# A helical minibinder against an Aeromonas DeoR/GlpR regulator

Covering a protein surface that mixes hydrocarbon with charge poses a chemical problem: nonpolar groups must be buried without stranding polar ones away from water. Here the surface belonged to a DeoR/GlpR family DNA-binding transcription regulator from Aeromonas, possibly a single domain of it, and the binder had 88 residues. All structures and effects came from computational prediction, with nothing measured in a laboratory.

Target: MALINPGDIIMLDASSTCWYLAEALPDISMTVITNSFRNVLSLAVKKNIKTIAIGGEYSEKYAAFVGTIASGNISQYRVDTLFFSCAAYSKGSGVWENNEINASTKKVMLASARQKVLLADTRKENRSGIVRICQFNDVDVILTEKDENNIRQLSRYKK

Starting binder: MSESESEEELLEELEDHIRAKNLMIKVGNLILKSMEQRAGSSSDDEYKEAVDRFKESLEEMKKRPDEEEQEMLRRIREEERRRRRRRR

Structure prediction before any mutation:
Amino acid sequence: MALINPGDIIMLDASSTCWYLAEALPDISMTVITNSFRNVLSLAVKKNIKTIAIGGEYSEKYAAFVGTIASGNISQYRVDTLFFSCAAYSKGSGVWENNEINASTKKVMLASARQKVLLADTRKENRSGIVRICQFNDVDVILTEKDENNIRQLSRYKK
Amino acid sequence: MSESESEEELLEELEDHIRAKNLMIKVGNLILKSMEQRAGSSSDDEYKEAVDRFKESLEEMKKRPDEEEQEMLRRIREEERRRRRRRR
Repeated sequence: MALINPGDIIMLDASSTCWYLAEALPDISMTVITNSFRNVLSLAVKKNIKTIAIGGEYSEKYAAFVGTIASGNISQYRVDTLFFSCAAYSKGSGVWENNEINASTKKVMLASARQKVLLADTRKENRSGIVRICQFNDVDVILTEKDENNIRQLSRYKK
Repeated sequence: MSESESEEELLEELEDHIRAKNLMIKVGNLILKSMEQRAGSSSDDEYKEAVDRFKESLEEMKKRPDEEEQEMLRRIREEERRRRRRRR
């Protein structure tokens, strides 16, 4: 299964990796929903992408709009694919964040998505954090900078 | 003499940035491969042009430091100069 298809509805979290993805996204027909100010700016210049900005209380620490209103708005959407980051993950303990504010937002994002794609560098592997945001098995695809395993996961879909 | 925590924070920030960029490039390549496959069986010229532009964009991103990388490197060099002055 391809990660992005024309016409898809995508959600991006406020991580640096998702910001780079927003910057690089091909300018083809899709809808992108995000709670990140920087992501909105990157996407708004792309003519074929419909950008939906999730507002709320802006957090400088997390570079994102957060809080009850932001989470409420996120919950109104059903998306094809969520791209998200984490603070830590492990097969045995799950996927983690280090604070309740980020965790609360990401739990709502996870609940809104059919496909959950975790973008995490290898420093975060085999660690845990303060708040578990999902079980490891809830994630459909894990992509790391050492992506031999990720390539193999994608080949299952293409055969 | 202890090192500045500010320098260590800047180096960590740069590593986070580079890792995020490298991860995005790998994600972009996976997306591009799928788009190229679709373009091979498509008569949609706008789509094919989007694929070509995306491919070019990814190649350019691989070749050069972006503006944020350059700014982080500048900040690190400034902090190194300040640390050296304090050690004297």

The binder's first helix lay across the site, flanked by contacts from the rest of the chain. Every edit was made in the binder, and each variant was compared with the current lead, initially the starting design.

## The nonpolar patch and its rim

Isoleucine in place of Val27, glutamine in place of Arg38 and tyrosine in place of Leu58 were predicted to weaken binding greatly. Ile27 added target Leu119 to valine's contact with Leu143, but neighboring binder residues lost nonpolar contacts, suggesting crowding. Gln38 gave up the hydrogen bond to target Asn5, while Tyr58 settled against target Ala24.

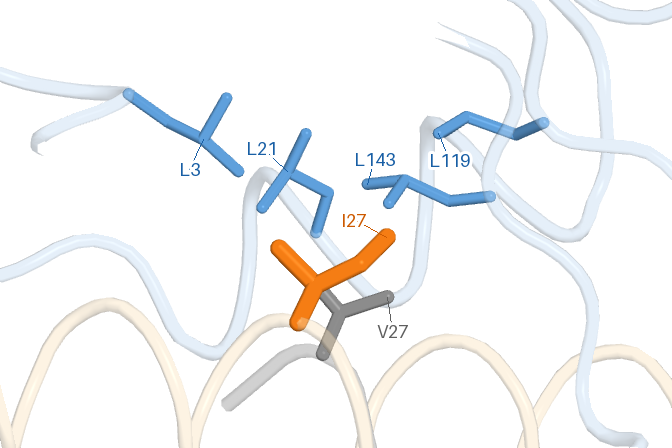
Isoleucine (orange) in place of Val27 (gray), with target Leu3, Leu21, Leu119 and Leu143 in blue. These views use one predicted model apiece and draw its polar contacts as dashes; only those that persist from model to model count as bonds in the text.

With alanine in place of Lys21, phenylalanine in place of Leu30 and leucine in place of Phe54, predicted affinity was much lower. Ala21 no longer lay against target Tyr20, and Phe30 kept target Leu3 but lost Leu143. On the second helix, Leu54 largely abandoned the target's Ala24–Pro26 stretch, which the aromatic ring had covered.

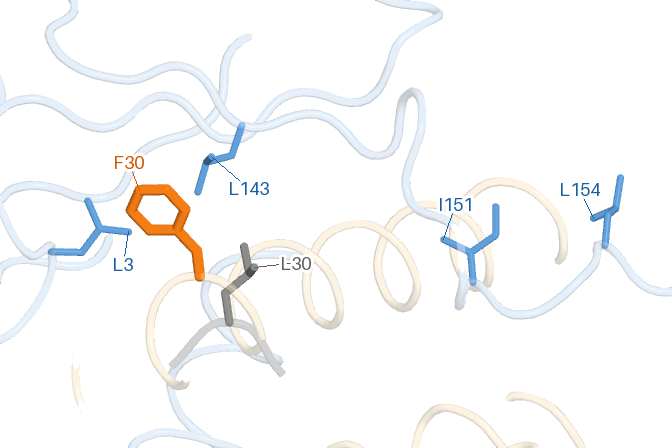
Phenylalanine in place of Leu30, near target Leu3 and Leu143.

Alanine in place of Val27, lysine in place of Glu68 and valine in place of Ile76 left predicted binding essentially unchanged. Ala27 only grazed the target's leucines, and Lys68 turned a salt bridge with the target's own Arg38 into a likely repulsion. New contacts, including Val76 against target Tyr157, may have compensated. The starting design remained the current lead.

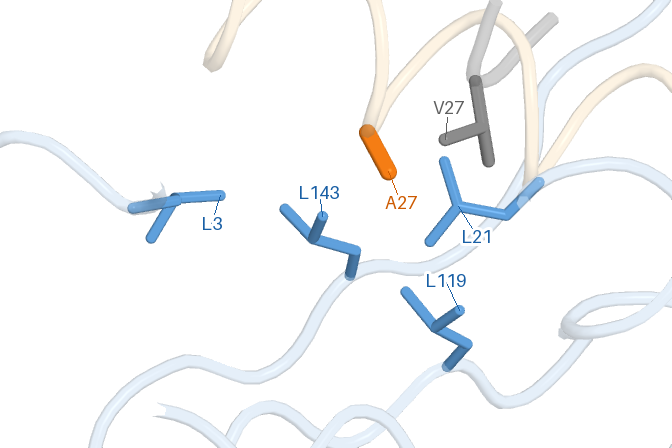
Alanine in place of Val27, facing target Leu3, Leu21, Leu119 and Leu143.

Threonine in place of Arg19, leucine in place of Ala20 and methionine in place of Val27 were computed to be strongly unfavorable. Thr19 lost the salt bridge to target Glu145, and Leu20 exchanged target Ser16 for Tyr20. Met27 reached as far as target Phe83, yet the binder's Met24 lost target Leu21. Reaching deeper may have cost the neighbors their fit.

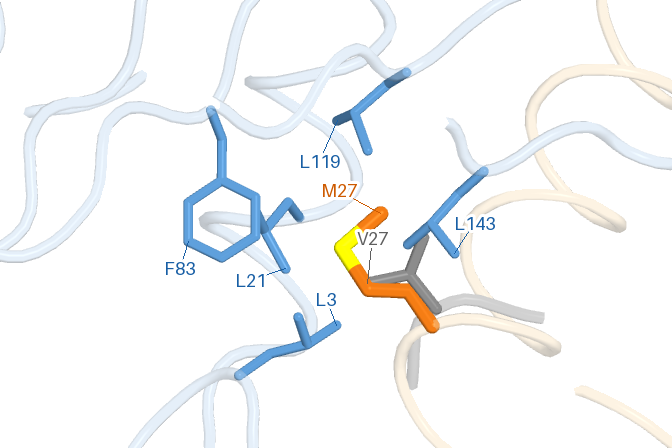
Methionine in place of Val27, among target Leu21, Phe83, Leu119 and Leu143.

Predicted binding was weaker with phenylalanine in place of Leu14 and tyrosine in place of both Arg19 and Arg38. Phe14 found target Tyr157, and Tyr19 spread over target Asp121, Arg123, Glu145 and Leu154, although without arginine's salt bridge. Tyr38 held no lasting contact, so the lost grip on target Asn5 and Pro6 was a plausible cost.

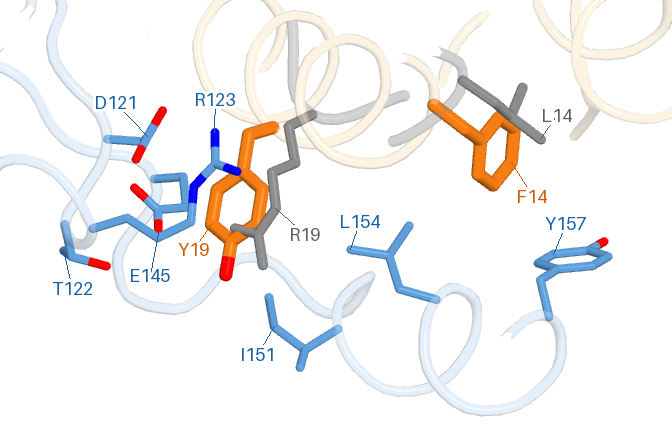
Tyrosine in place of Arg19 and phenylalanine in place of Leu14, near target Asp121, Arg123, Glu145 and Tyr157.

A variant with glutamine in place of Leu30, glutamate in place of Arg38, arginine in place of Ala50 and tyrosine in place of Phe54 was predicted to destabilize the complex severely. Gln30 lost target Leu143, and Glu38 disengaged. Arg50 hydrogen-bonded to target Asn48 and Tyr54 to the backbone of target Ala24, but these gains apparently could not repay the losses.

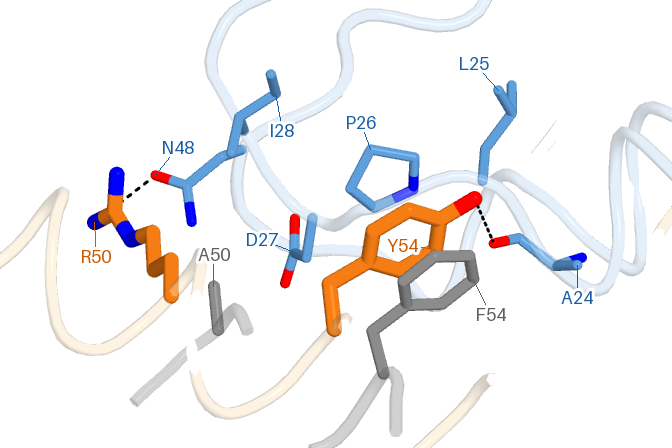
Tyrosine in place of Phe54 and arginine in place of Ala50, beside target Ala24, Pro26, Ile28 and Asn48.

## The middle of the first helix and its charged flank

Glutamate in place of Asp16, tyrosine in place of Ala20 and arginine in place of Met24 were computed to be highly unfavorable. The complex could not be modelled reliably, so the new contacts were unknown. Ala20 had sat against target Ser16 and Thr17, and Met24 against target Tyr20, Leu21 and Ala24, making excess bulk and buried charge reasonable suspects.

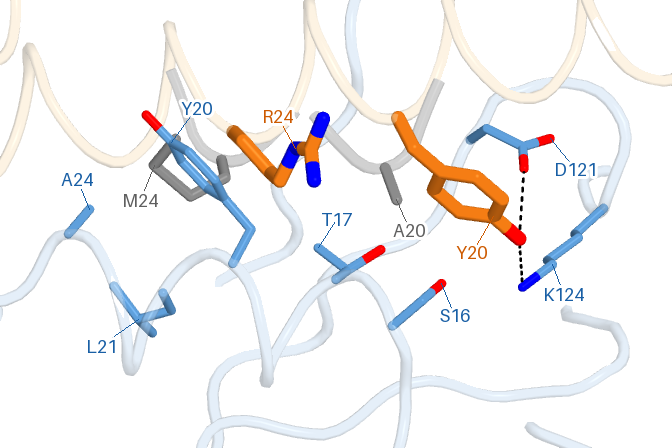
Arginine in place of Met24 and tyrosine in place of Ala20, near target Ser16, Thr17, Tyr20 and Leu21.

Predicted affinity was lower with asparagine in place of Glu15, leucine in place of Lys33, phenylalanine in place of Leu58 and lysine in place of Met61. Neutral Asn15 forfeited the salt bridge to target Arg123, and Lys61 left target Ala24. Neither Leu33 nor Phe58 engaged the target in return.

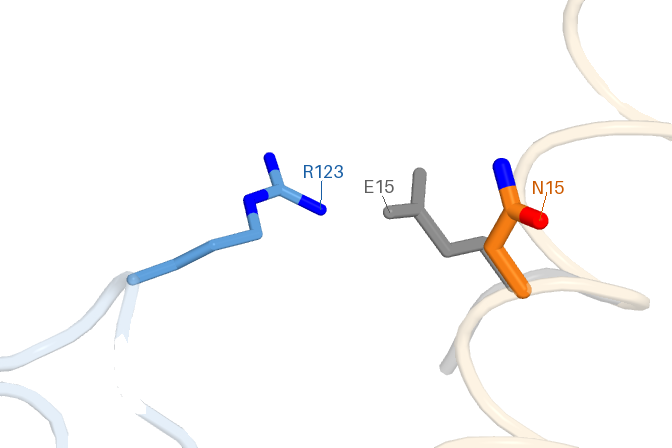
Asparagine in place of Glu15, beside target Arg123.

Tryptophan in place of Leu23, tyrosine in place of Met35 and methionine in place of Asp66 were predicted to weaken binding drastically. No dependable binding geometry emerged. Leu23 had nestled among target Thr17, Leu119, Ala120, Leu143 and Thr144, where an indole ring may not fit. The edits also removed the side chains that had met target Pro26, Ile28 and Tyr20.

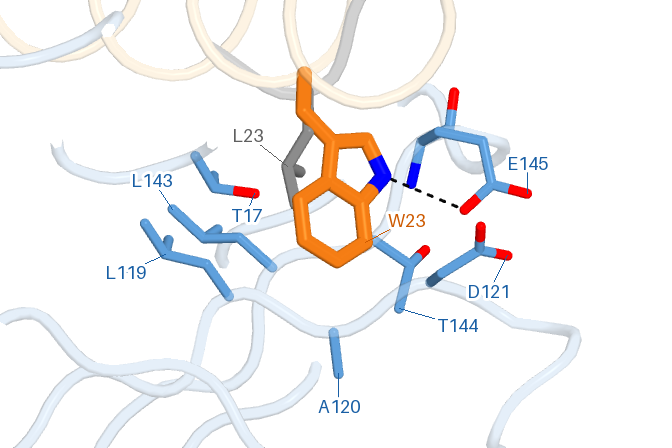
Tryptophan in place of Leu23, among target Thr17, Leu119, Ala120, Leu143 and Thr144.

Tyrosine in place of Arg19, lysine in place of Asn29 and lysine in place of Glu68 were predicted to strengthen binding. Tyr19 lay over target Asp121, Arg123 and Glu145, trading a salt bridge for relief from a positive charge beside Arg123. Lys29 brushed target Glu148, and Lys68 approached target Trp19, Tyr20 and Glu23. Tyr19 and Lys68 had each appeared before without a gain, so the credit belonged to the combination. This variant became the current lead.

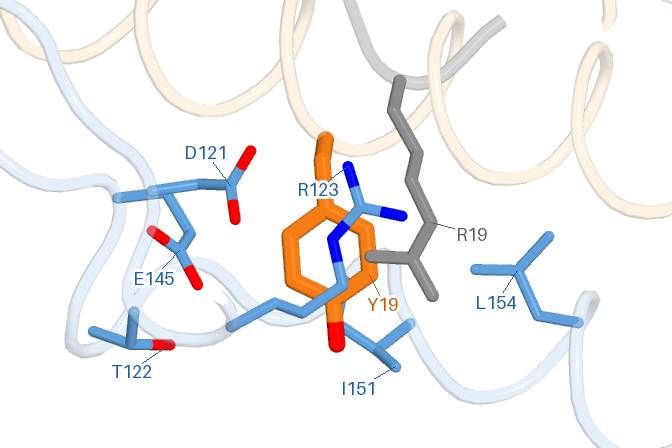
Tyrosine in place of Arg19, against target Asp121, Arg123 and Glu145.

## The target's C-terminal segment and the edges of the site

Tyrosine in place of Glu7, alanine in place of Asn22 and valine in place of Ile76 were computed to be roughly neutral. Ala22 fitted against target Glu145, Glu148 and Ile151, where asparagine had made only a glancing contact. Val76 again reached target Tyr157, while Tyr7 stayed clear. The added contacts brought no evident benefit, and the edits were not kept.

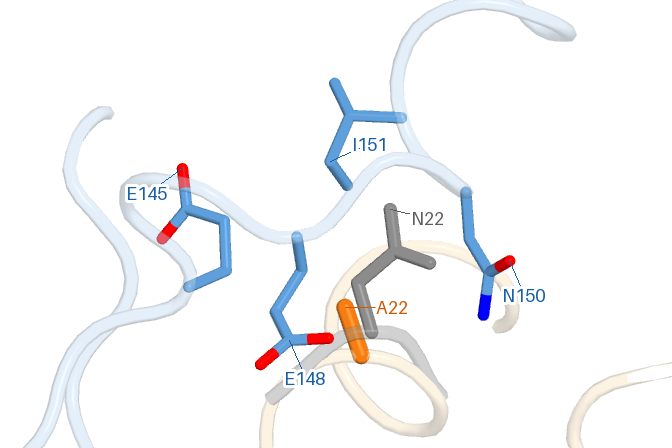
Alanine in place of Asn22, near target Glu145, Glu148 and Ile151.

Predicted affinity also held steady with tyrosine in place of Glu7, phenylalanine in place of Leu11 and alanine in place of Asn22. Phe11 rested on target Tyr157 and Lys158, and Ala22 on target Glu148 and Ile151. Extra nonpolar contact at this edge seemed merely tolerated, and the current lead stood.

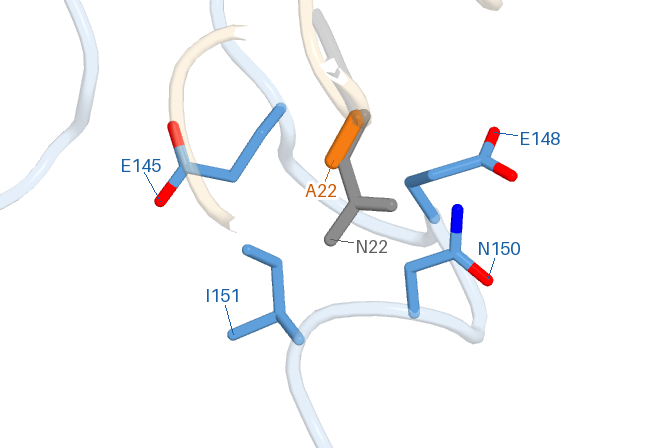
Alanine in place of Asn22, facing target Glu148 and Ile151.

Methionine in place of Leu14, glutamate in place of Arg38 and phenylalanine in place of Tyr47 were predicted to destabilize the complex. Met14 only skimmed target Leu154, and Phe47 preserved the contacts with target Pro6 and Ile28. Glu38 lost the hydrogen bond to target Asn5, as had every replacement for this arginine, making it the likeliest cause.

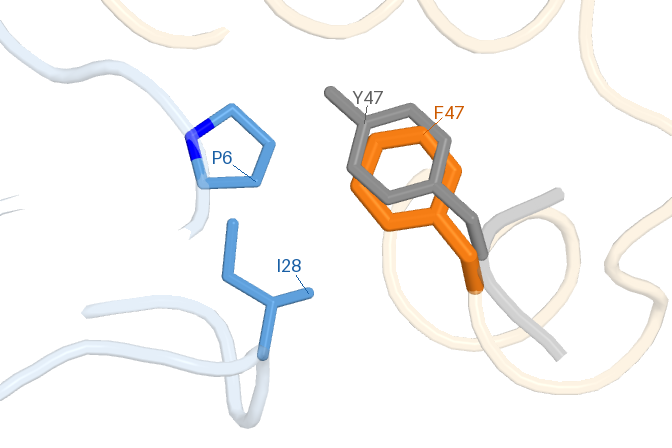
Phenylalanine in place of Tyr47, against target Pro6 and Ile28.

## The Leu143 strand and the Ser16–Tyr20 helix

With histidine in place of Val27, phenylalanine in place of Tyr47 and tyrosine in place of Arg64, predicted binding was weaker. His27 hydrogen-bonded to the backbone of target Ala120 and Leu143, but the binder moved, and its Glu15 and Asp16 lost their salt bridges to target Arg123. Phe47 let go of target Ile28, and Tyr64 remained unengaged. The new bonds apparently came at the expense of the overall fit.

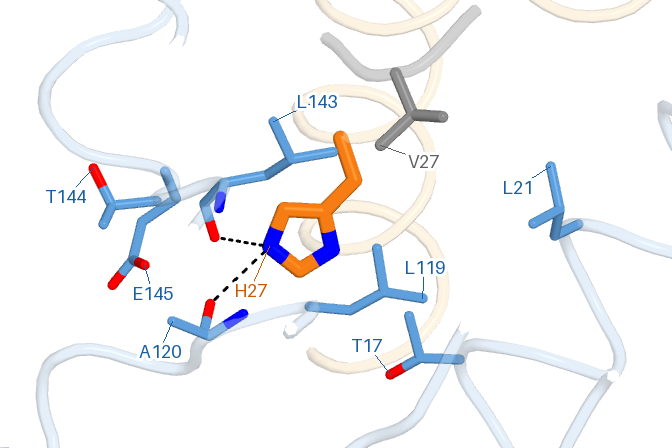
Histidine in place of Val27, beside target Leu119, Ala120, Leu143 and Thr144.

Tyrosine in place of Lys26, leucine in place of Ile31, lysine in place of Arg64 and aspartate in place of Glu69 were computed to be unfavorable. Tyr26 added target Thr144 to the contact with Glu145, but removed a positive charge from that acidic loop. Leu31 lost target Pro26, and the binder's Leu23 and Leu30 each shed a nonpolar contact, suggesting a looser core. Positions 64 and 69 stayed off the target.

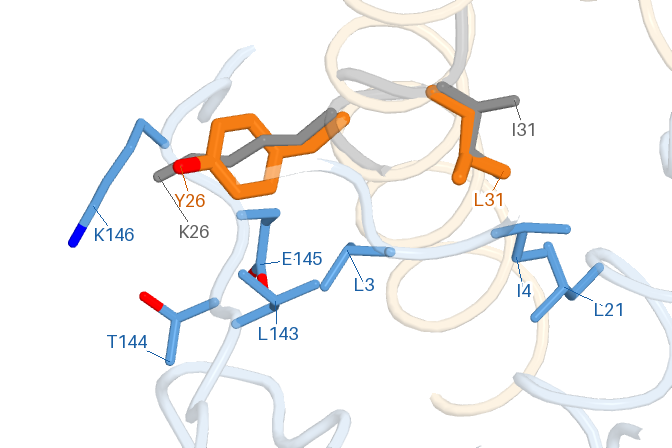
Tyrosine in place of Lys26 and leucine in place of Ile31, near target Leu3, Ile4, Thr144 and Glu145.

Predicted affinity was far lower with proline in place of Glu15, glutamate in place of Tyr19, glutamine in place of Met24 and phenylalanine in place of Leu30. Proline, a poor helix former, dropped the salt bridge to target Arg123, and Glu19 set a negative charge beside target Glu145. Gln24 lost target Leu21, and although Phe30 gained target Arg152, the binder as a whole was displaced.

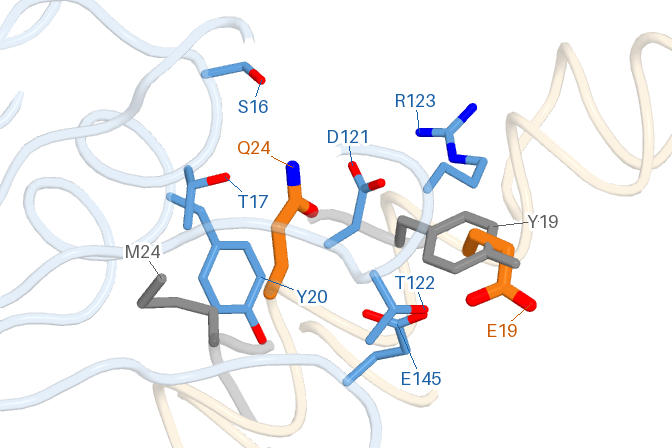
Glutamate in place of Tyr19 and glutamine in place of Met24, near target Thr17, Tyr20, Arg123 and Glu145.

Asparagine in place of Ala20, alanine in place of Asn22, lysine in place of Ala50 and glutamate in place of Leu73 were predicted to stabilize the complex. Asn20 hydrogen-bonded to target Ser16 and Thr17, a compact amide suiting their hydroxyl-bearing surface. Ala22 met target Glu145, while Lys50 lay along target Ile28 and hydrogen-bonded to Asn48. On the third helix, previously uninvolved position 73 now formed a salt bridge with target Arg156 and a hydrogen bond with Tyr157. All four edits passed into the current lead.

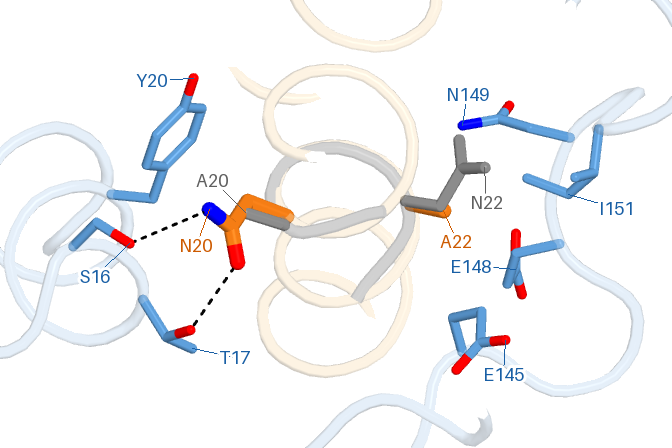
Asparagine in place of Ala20 and alanine in place of Asn22, near target Ser16, Thr17, Tyr20 and Glu145.

Alanine in place of Asn20, asparagine in place of Ala22, glycine in place of Ser43 and glutamate in place of Lys68 were predicted to weaken binding. Ala20 still touched target Ser16 and Thr17 but could not supply the amide's hydrogen bonds. Asn22 drew back from target Glu145, and Glu68 lost lysine's hydrogen bond to target Tyr20. Gly43 lay outside the interface. The binder's Glu73 also lost its salt bridge, so no single reversal could be blamed.

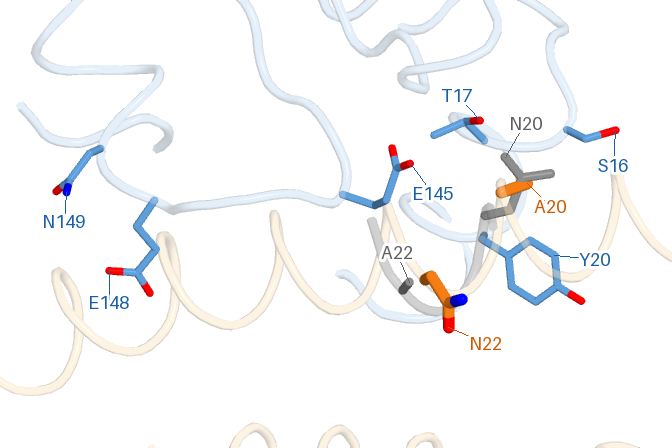
Alanine in place of Asn20 and asparagine in place of Ala22, near target Ser16, Thr17 and Glu145.

## The interface as a whole

The best design carried Tyr19, Asn20, Ala22, Lys29, Lys50, Lys68 and Glu73. Its interface was modelled with confidence, and its predicted binding was much stronger than that of the starting design.

Final binder: MSESESEEELLEELEDHIYNKALMIKVGKLILKSMEQRAGSSSDDEYKEKVDRFKESLEEMKKRPDEKEQEMERRIREEERRRRRRRR

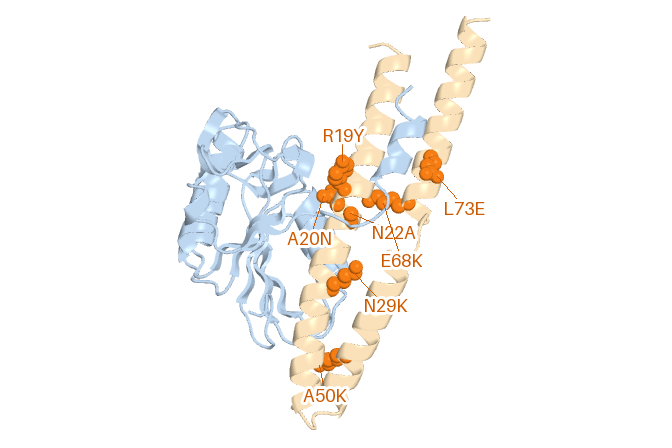
The final complex, with the target pale blue, the binder pale orange and side chains that differ from the start as orange spheres.

The predictions favored a core of moderately sized nonpolar side chains. Binder Leu23, Met24, Val27, Leu30 and Ile31 covered the target patch around Leu3, Leu21, Leu119 and Leu143, with Met35 and Phe54 against target Pro26.

Around that core they favored matched polar groups: acids at binder positions 15 and 16 for target Arg123, uncharged Tyr19 across target Asp121, Arg123 and Glu145, and Asn20 for target Ser16 and Thr17. Binder Lys26 and Lys29 faced the acidic loop bearing target Glu148. Farther out, binder Arg38, Lys50, Lys68 and Glu73 paired with target Asn5, Asn48, Tyr20 and Arg156, respectively.

The predictions argued against large hydrophobic groups at binder positions 20 and 23, anything bigger than valine at 27, polar residues at 24, and removal of Glu15 or Arg38. Because edits always came in groups, each of these preferences remained an inference.